Changing a nanobody against a nitrogenase related protein

The target is a nitrogenase related protein from Methanococcus.

Target sequence: MKIAIPILDEKTVCSHFGKTPFFMIFEVNENNEIIGSKKVGNSPCHGAAHETEQGHGGQGPGSTVQTLLSEGVNAVVFVNMGQRSVNALASVVELYQTSLEDVDAVLKEVLSGNLTKLN

Starting nanobody sequence: QLQLVESGGGLVQAGGSLRLSCTASGSAYRMGWFRQGPGKEREFVASIRWYNGNTYYVDSVKGRFTISRDNAKNTLYLQMNSLKSEDTAVYYCAAARRILSPEFTHWGKGTRVTVSS

Folding the sequences together gives this model.
């Protein structure tokens, strides 16, 4: 199981899924043992609130979603996520919403079943 | 299966320095160093949360010992400075893979450190 968390750094959650500069991806087995972790870069859209080309330029929420899907992610934990990203992800990954900003706390909450699954 | 191999132990004069290494064959959530002195129980020395680098130390080694990691080599280090005779022990590398459990469940065979007066 691969869990993605949008981050500012290895300790700090980014509250804006579509604008996140990085993801932390944890791979865990069915016994909640870590078998891998990595920080991956993200190419967020241009300011998220404005399209740079024809109102819906190629670097929007779809680019962030493509980054996650290319990594084979099974679950995403987020603070805020735009509706386009929700629509793109909800049929293919588990979505969990959190208010926490500490990466380690988020990881432990999702694994203990303490977060609400949106889908 | 996660395997841990220590190296770097030896004989050193009091006040001296020594660097221990531990190479891991796989991933861990935490890695750390424990030690067992003659006739004593194994005691915690230092640990690091692997993915974020957060460190923890027992009070008796703070300021003298530094735990660190090299992600590319999957290697844990313990830099031991200002060594004292009471630091004489077998030093064990340990790893915890379970995220929700505090237990260290994987252990190396240990490396001997002797601090002479």
């Amino acid at each position: 199981m691969k869990i993605a968390i949008p981050i500012l750094d290895e300790k700090t959650v980014c509250s804006h899924f579509g604008k996140t500069p990085f993801f932390m991806i944890f791979e865990v087995n069915e016994n909640n043992e870590i078998i891998g972790s990595k920080k991956v870069g993200n190419s967020p859209c241009h300011g998220a609130a404005h399209e740079t080309e024809q109102g819906h330029g190629g670097q929007g929420p779809g680019s962030t979603v493509q980054t996650l899907l290319s990594e084979g992610v099974n679950a995403v934990v987020f603070v805020n996520m735009g509706q386009r990203s929700v629509n793109a992800l909800a049929s293919v990954v588990e979505l969990y919403q959190t208010s926490l900003e500490d990466v380690d706390a988020v990881l432990k909450e999702v694994l203990s079943g303490n977060l609400t699954k949106l889908n | 299966q996660l395997q841990l191999v220590e190296s770097g132990g030896g004989l050193v004069q009091a006040g001296g320095s020594l660097r221990l290494s531990c190479t891991a064959s796989g991933s861990a959530y935490r890695m750390g160093w424990f030690r067992q002195g003659p006739g004593k129980e194994r005691e915690f020395v230092a640990s690091i949360r692997w993915y974020n680098g957060n460190t923890y130390y027992v009070d008796s080694v703070k300021g003298r010992f530094t735990i660190s990691r090299d992600n590319a080599k999957n290697t844990l280090y313990l830099q031991m400075n200002s060594l004292k005779s009471e630091d004489t022990a077998v030093y064990y590398c340990a790893a915890a893979r379970r995220i929700l459990s505090p237990e260290f469940t994987h252990w190396g065979k240990g490396t001997r450190v002797t601090v002479s007066s």

Every structure and every effect on binding described here is computed, not measured in an experiment.

The first step makes the change R98K in the nanobody, and the variant scores about level with the starting design. Arginine at this position rests against E33 in a target loop, and lysine does the same. Both are long and positively charged, which probably makes them interchangeable beside this glutamate. Nanobody Y29 also picks up a contact with target I34, without evident benefit. The starting sequence remains the working design.

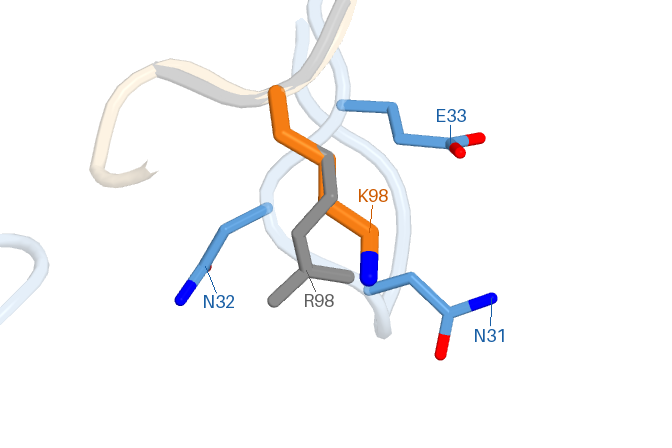
R98K is shown near target N31, N32 and E33, with the old side chain in gray, the new one in orange and target residues in blue. Only one of the repeated predictions is pictured each time, with dashes for its possible hydrogen bonds; the text follows the consensus of the predictions, so the two can differ.

Next come A28V and R97N together, and the pair underperforms badly in silico. Nanobody A28 only grazes target I34, whereas R97 lies against target E33, forms a salt bridge with it and shares a backbone hydrogen bond with I34. The variant cannot be placed on the target with confidence. Asparagine is neutral and cannot keep the salt bridge, which is a plausible cause, but the bulkier valine may also contribute. Neither change is kept.

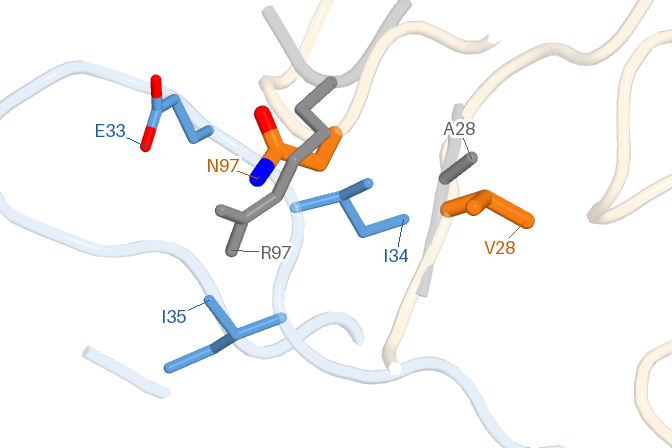
R97N and A28V are laid onto the earlier design's pose, beside target E33, I34 and I35.

With L100I, the nanobody is predicted to bind far worse. L100 sits against K108, L111 and S112 on a target helix, and with isoleucine no reliable binding arrangement emerges. The two side chains match in size and are both hydrophobic, but isoleucine branches closer to the backbone. This suggests that shape matters here, either for meeting the helix or for the conformation of the nanobody's own loop. Leucine stays.

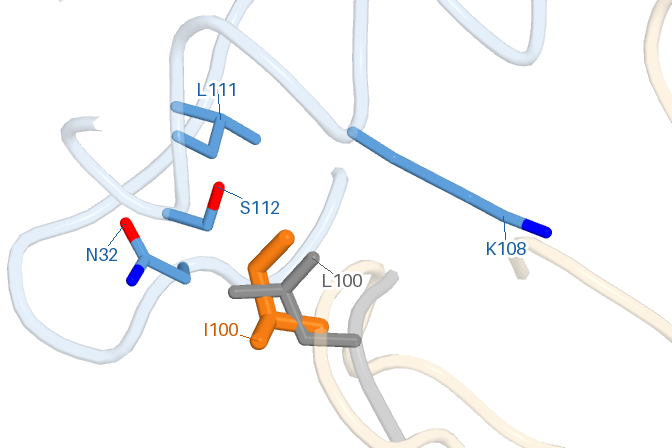
L100I appears with target N32, K108, L111 and S112.

The following step, A96T, scores above the working design. Neither alanine nor threonine makes a lasting contact with the target, but nearby nanobody residues gain some: R97 now lies against target I34, and L100 reaches target N32. Position 96 is at the base of CDR3, the nanobody's third binding loop, so the larger, branched threonine may help indirectly by adjusting how that loop sits. A96T becomes part of the working design.

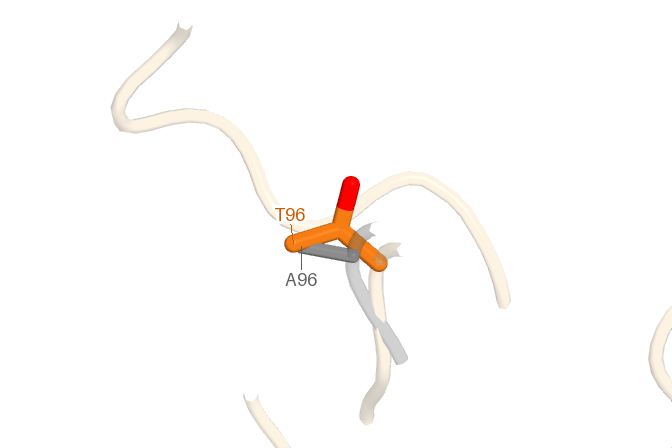
A96T is shown with no target residue close enough to be drawn.

Combining N54H with I99T gives a variant that scores far below the new working design. Nanobody N54 touches target K11 and hydrogen bonds to it. I99 nestles among the target's hydrophobic V28, I34, L107 and L111, while its backbone bonds to that of target N32. The variant has no dependable modelled complex. Threonine is smaller and more polar than isoleucine and would probably suit that oily patch poorly, although its effect cannot be separated from the histidine's. Both changes are dropped.

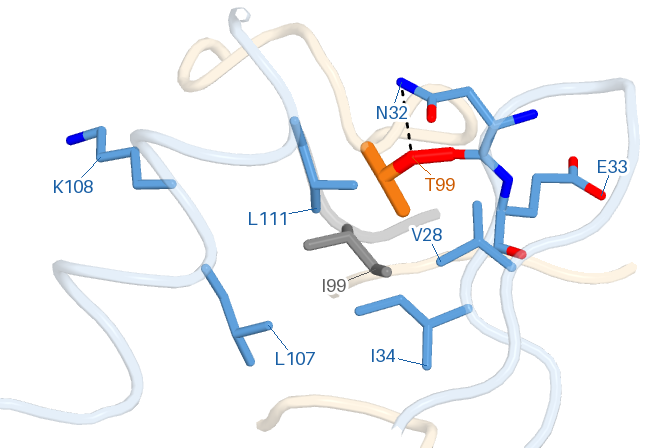
I99T is shown among target residues including V28, I34, L107 and L111.

Y51K, tried alone, is predicted to bind much worse. The nanobody's tyrosine lies against target F26, V103 and D104, and hydrogen bonds to both the side chain and the backbone of D104. With lysine, the nanobody's placement becomes uncertain. A positive charge might look like a good partner for an aspartate, but lysine lacks the broad ring and its rigidly held hydroxyl. The site seems to favor that combination, and the working design keeps Y51.

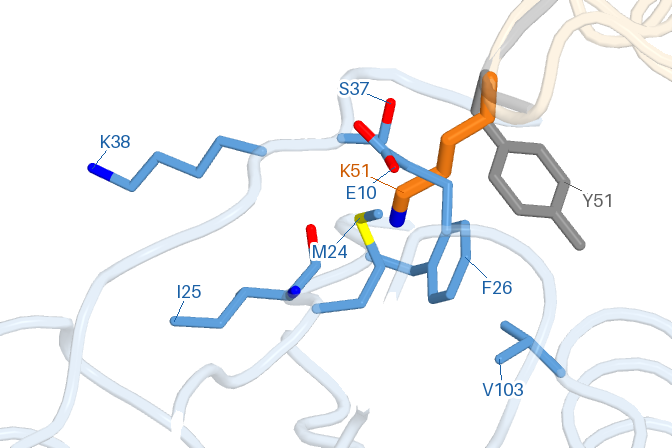
Y51K is overlaid on the earlier design's pose, near target residues including M24, F26 and V103.

The next step pairs Y29H with R98L and falls far below the working design in silico. Nanobody Y29 contacts target I34 and hydrogen bonds to D104, while R98 only brushes target N32 and E33. No trustworthy structure shows what the replacements do. The shorter histidine may fail to reach D104, and leucine removes a positive charge near the acidic E33, so either could be responsible. Neither is carried forward.

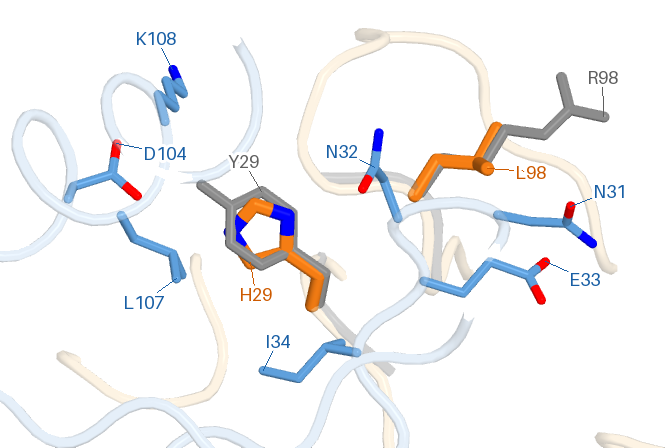
Y29H and R98L are drawn with target residues including N32, E33, I34 and D104.

S27F scores far below the working design. The nanobody's serine hydrogen bonds to the backbone of I35 in a target strand. Phenylalanine gives up that bond and spreads along target I34, I35, G36 and S37. Elsewhere, nanobody Y51 gains contact with target L107, I99 meets target K108, and R98 forms a salt bridge with target E33. However, I99 loses its backbone bond to target N32, L100 leaves that same residue, and R97 no longer rests against target I34. The large ring apparently shifts the fit, and the new contacts do not make up for those lost. S27 is retained.

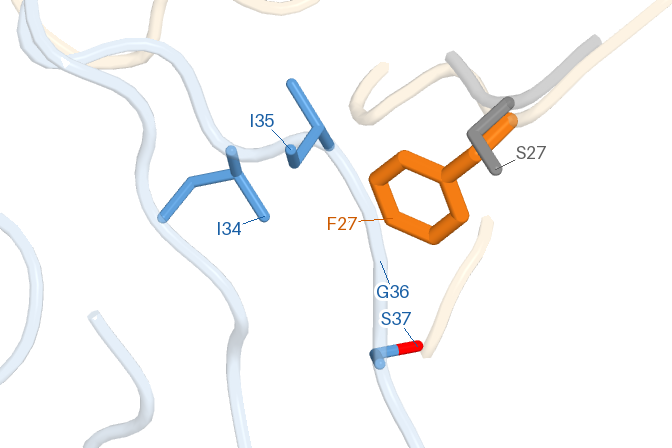
S27F is shown alongside target I34, I35, G36 and S37.

When S27E and L100T are made together, predicted binding is worse. The new glutamate touches target G36 and hydrogen bonds to S37, replacing the serine's bond to the I35 backbone. Threonine only skims target N32, K108, L111 and S112, where leucine sits firmly against N32, K108 and L111. Nanobody R49 also loses its close packing with target D104. Looser contact with the helix is a reasonable explanation, though the altered bonding at the strand may share the blame. The working design is unchanged.

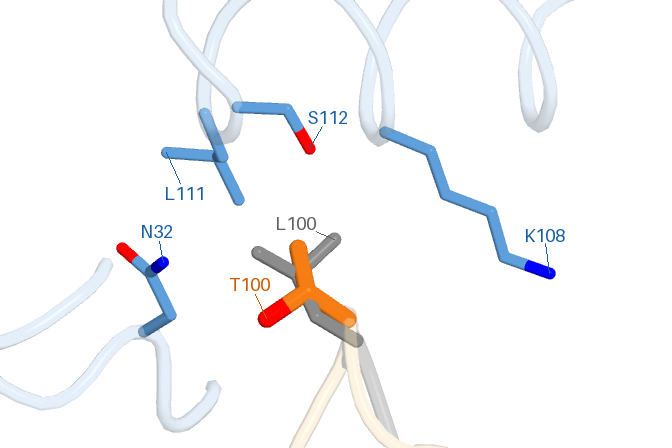
L100T is drawn beside target N32, K108, L111 and S112.

Changing the nanobody by E103D makes little difference in silico. Neither the glutamate nor the aspartate holds a steady contact with the target. The change keeps the negative charge and shortens the side chain by one carbon, so a neutral result is unsurprising. The working design keeps E103 at this step.

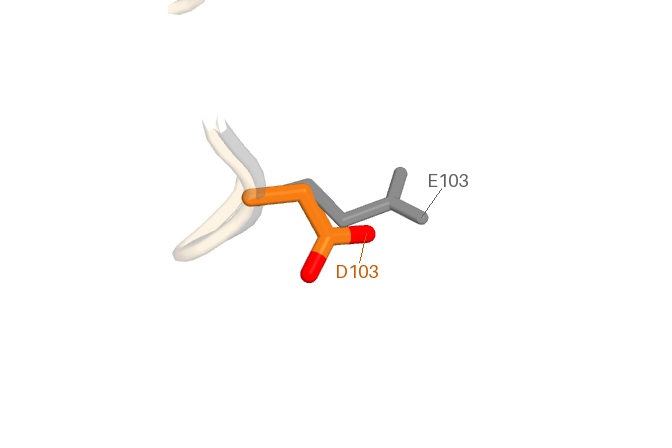
E103D is shown with no target residue near enough to appear.

Y51A and L100Y, introduced together, underperform the working design by a wide margin in silico. Alanine removes the ring that meets target F26 and V103, along with the hydroxyl available to bond with D104. At nanobody position 100, tyrosine puts a larger, flatter group where leucine fits against target N32, K108 and L111. The prediction settles on no convincing complex, perhaps because separate parts of the interface are disturbed at once. Both changes are discarded.

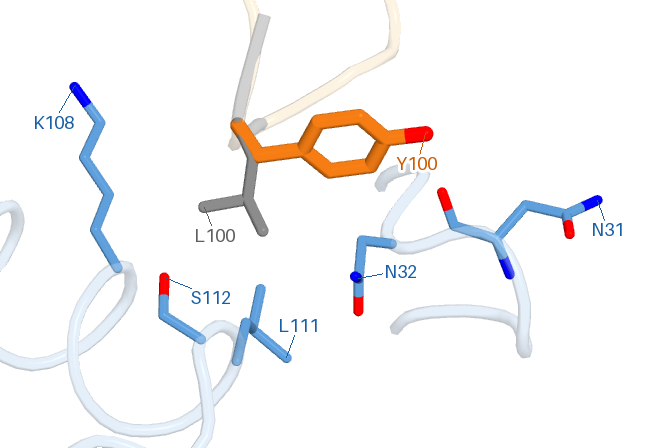
L100Y is laid onto the earlier design's pose, near target N31, N32, K108, L111 and S112.

The pair Y51T and N54T is predicted to bind far worse. In the working design, Y51 engages target F26, V103 and D104, and N54 bonds to target K11. Where the variant would sit is unclear. Threonine has a hydroxyl, as tyrosine does, but holds it close to the backbone and offers no aromatic surface. The result fits a need for tyrosine's reach at position 51, though N54T may add a cost of its own. Neither change is adopted.

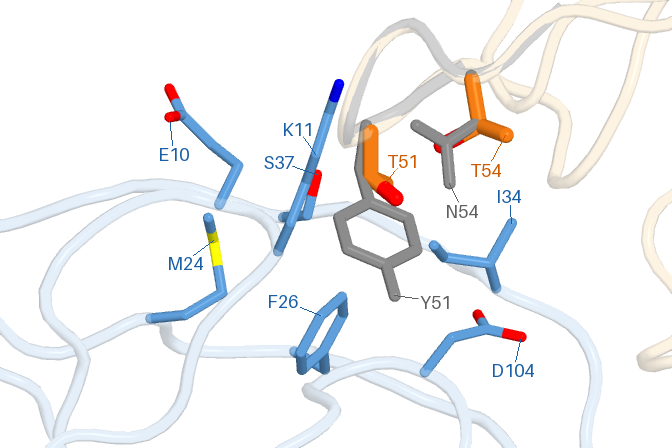
Y51T and N54T are superimposed on the earlier design's pose, with target residues including K11, M24, F26 and D104.

N52S with I99L scores far below the working design. Nanobody N52 lies against E10 and K11 in a target loop, and I99 occupies the patch formed by target V28, I34, L107 and L111. The variant's modelled position is too uncertain to read contacts from. Serine may be too short to cover the loop, or leucine's different branching may fit the patch poorly. Changes that look mild can evidently be costly together, and these are left behind.

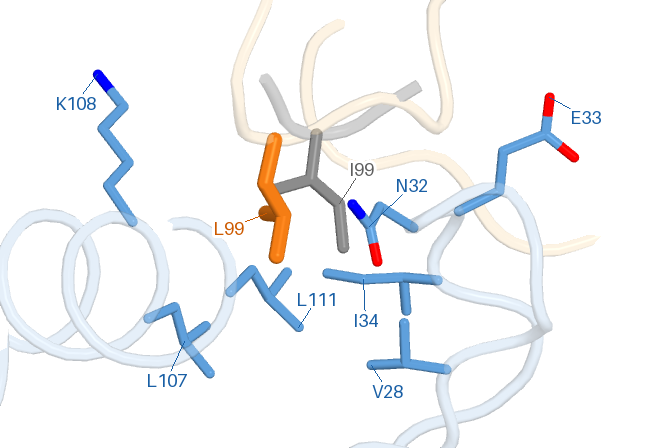
I99L appears among target residues including V28, I34, L107 and L111.

The next step combines N54S with E103D, and it outperforms the working design in silico. Serine gives up the asparagine's hydrogen bond to target K11 and only just reaches that residue, while nanobody position 103 still has no steady contact. Because E103D alone made little difference, the gain probably comes from N54S, by itself or in concert with D103. The contacts do not explain it, but they do show that a design can lose a hydrogen bond and still rank higher. Both changes join A96T in the working design.

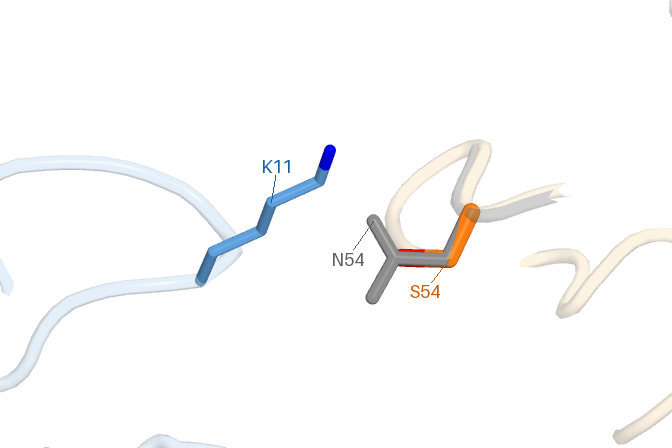
N54S is shown next to target K11.

Making S54N and T96N together leads to much worse predicted binding. N54 regains its contact and hydrogen bond with target K11, and N96, like threonine, has no lasting target contact. Nanobody R98 gains a contact with target E33, but R97 loses its packing against target I34, I99 against V28, and L100 against N32. Restoring N54 alone would recreate the earlier E103D variant, so a drop this large probably involves T96N too. The lost R97 and L100 contacts are those that arrived with T96, which supports an indirect role in shaping the loop. S54 and T96 stay.

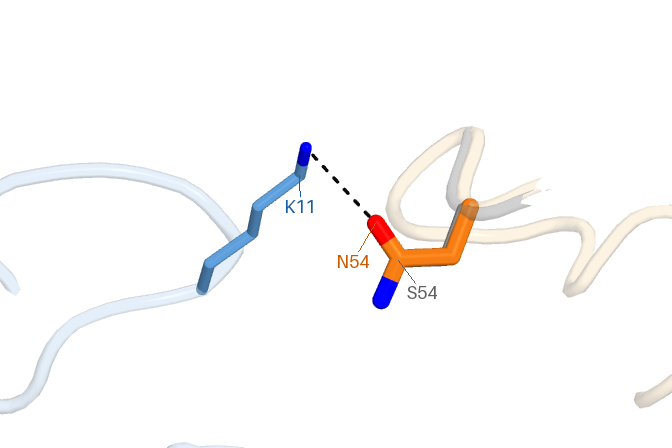
S54N is shown next to target K11.

Y51H together with L100Y scores far below the working design. Histidine keeps a contact with target F26 and a hydrogen bond to D104, but loses the tyrosine's packing against M24, V103 and D104 and its bond to the D104 backbone. The new Y100 touches target L111 and hydrogen bonds to the backbones of L111 and S112, giving up leucine's contacts with N32 and K108. Elsewhere, nanobody R97 gains target I35 and R49 is no longer close to the like-charged target K108, but S27 loses its bond to I35 and I99 its contact with V28. The new hydrogen bonds seem not to offset the losses, and neither change is kept.

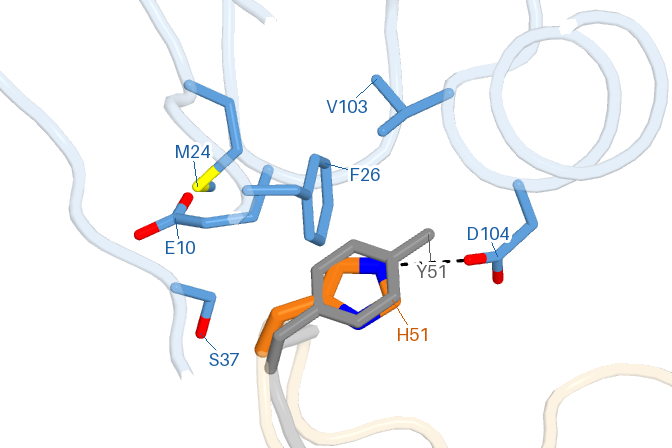
Y51H is drawn with target residues including M24, F26, V103 and D104.

With S54D and I99N, the nanobody underperforms heavily in silico. S54 makes only glancing contact with target K11, while I99 is surrounded by target V28, I34, L107, K108 and L111. The variant yields no reliable bound structure. Aspartate could in principle pair with K11, but asparagine would bring a polar amide into a largely hydrophobic site. That mismatch is the likelier cause, although neither change is tested alone. Both are dropped.

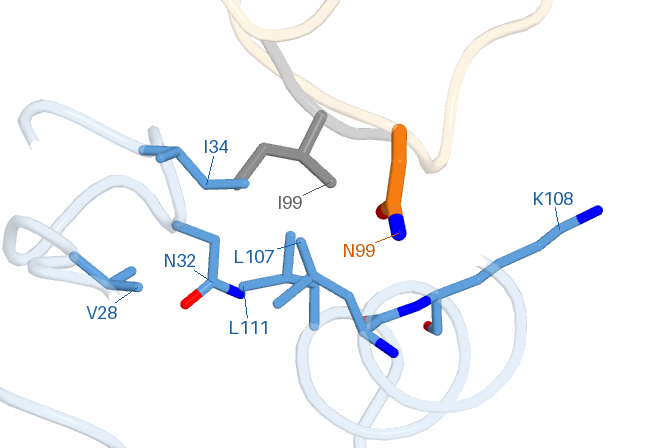
I99N is shown with target V28, N32, I34, L107, K108 and L111.

The best design overall carries A96T, N54S and E103D. It is predicted to bind far better than the starting nanobody, and its interface is modelled with confidence.

Final nanobody sequence: QLQLVESGGGLVQAGGSLRLSCTASGSAYRMGWFRQGPGKEREFVASIRWYNGSTYYVDSVKGRFTISRDNAKNTLYLQMNSLKSEDTAVYYCAATRRILSPDFTHWGKGTRVTVSS

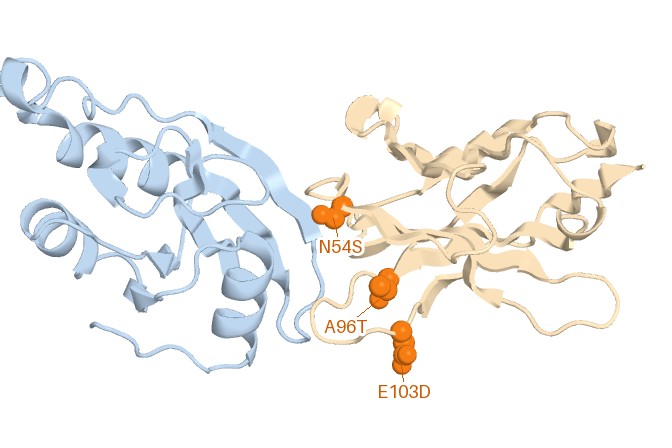
The whole final complex is shown with the target in pale blue, the nanobody in pale orange and the side chains that differ from the start as orange spheres.

Against this target, the predictions favor a binder with closely fitting aliphatic side chains in CDR3: isoleucine at 99 for the patch of target V28, I34, L107 and L111, and leucine at 100 against the helix at K108 and L111. Backbone hydrogen bonds from nanobody R97 and I99 to target I34 and N32 hold this loop alongside the target's own. The predictions also favor tyrosine at 51, which covers target M24, F26 and V103 while bonding to D104. That aspartate additionally takes a hydrogen bond from nanobody Y29 and a salt bridge from R49. At the edges, a small serine at 27 bonds to the target's I35 backbone, and nanobody N52 rests on target E10 and K11.

The predicted gains lie beside these main contacts, with threonine at nanobody position 96 and, in the company of D103, serine at 54. The clearest things to avoid are a bulky ring at 27, lysine in place of Y51 and isoleucine in place of L100. Paired changes also caution, less directly, against smaller residues at 51, polar ones at 99, and threonine or tyrosine at 100.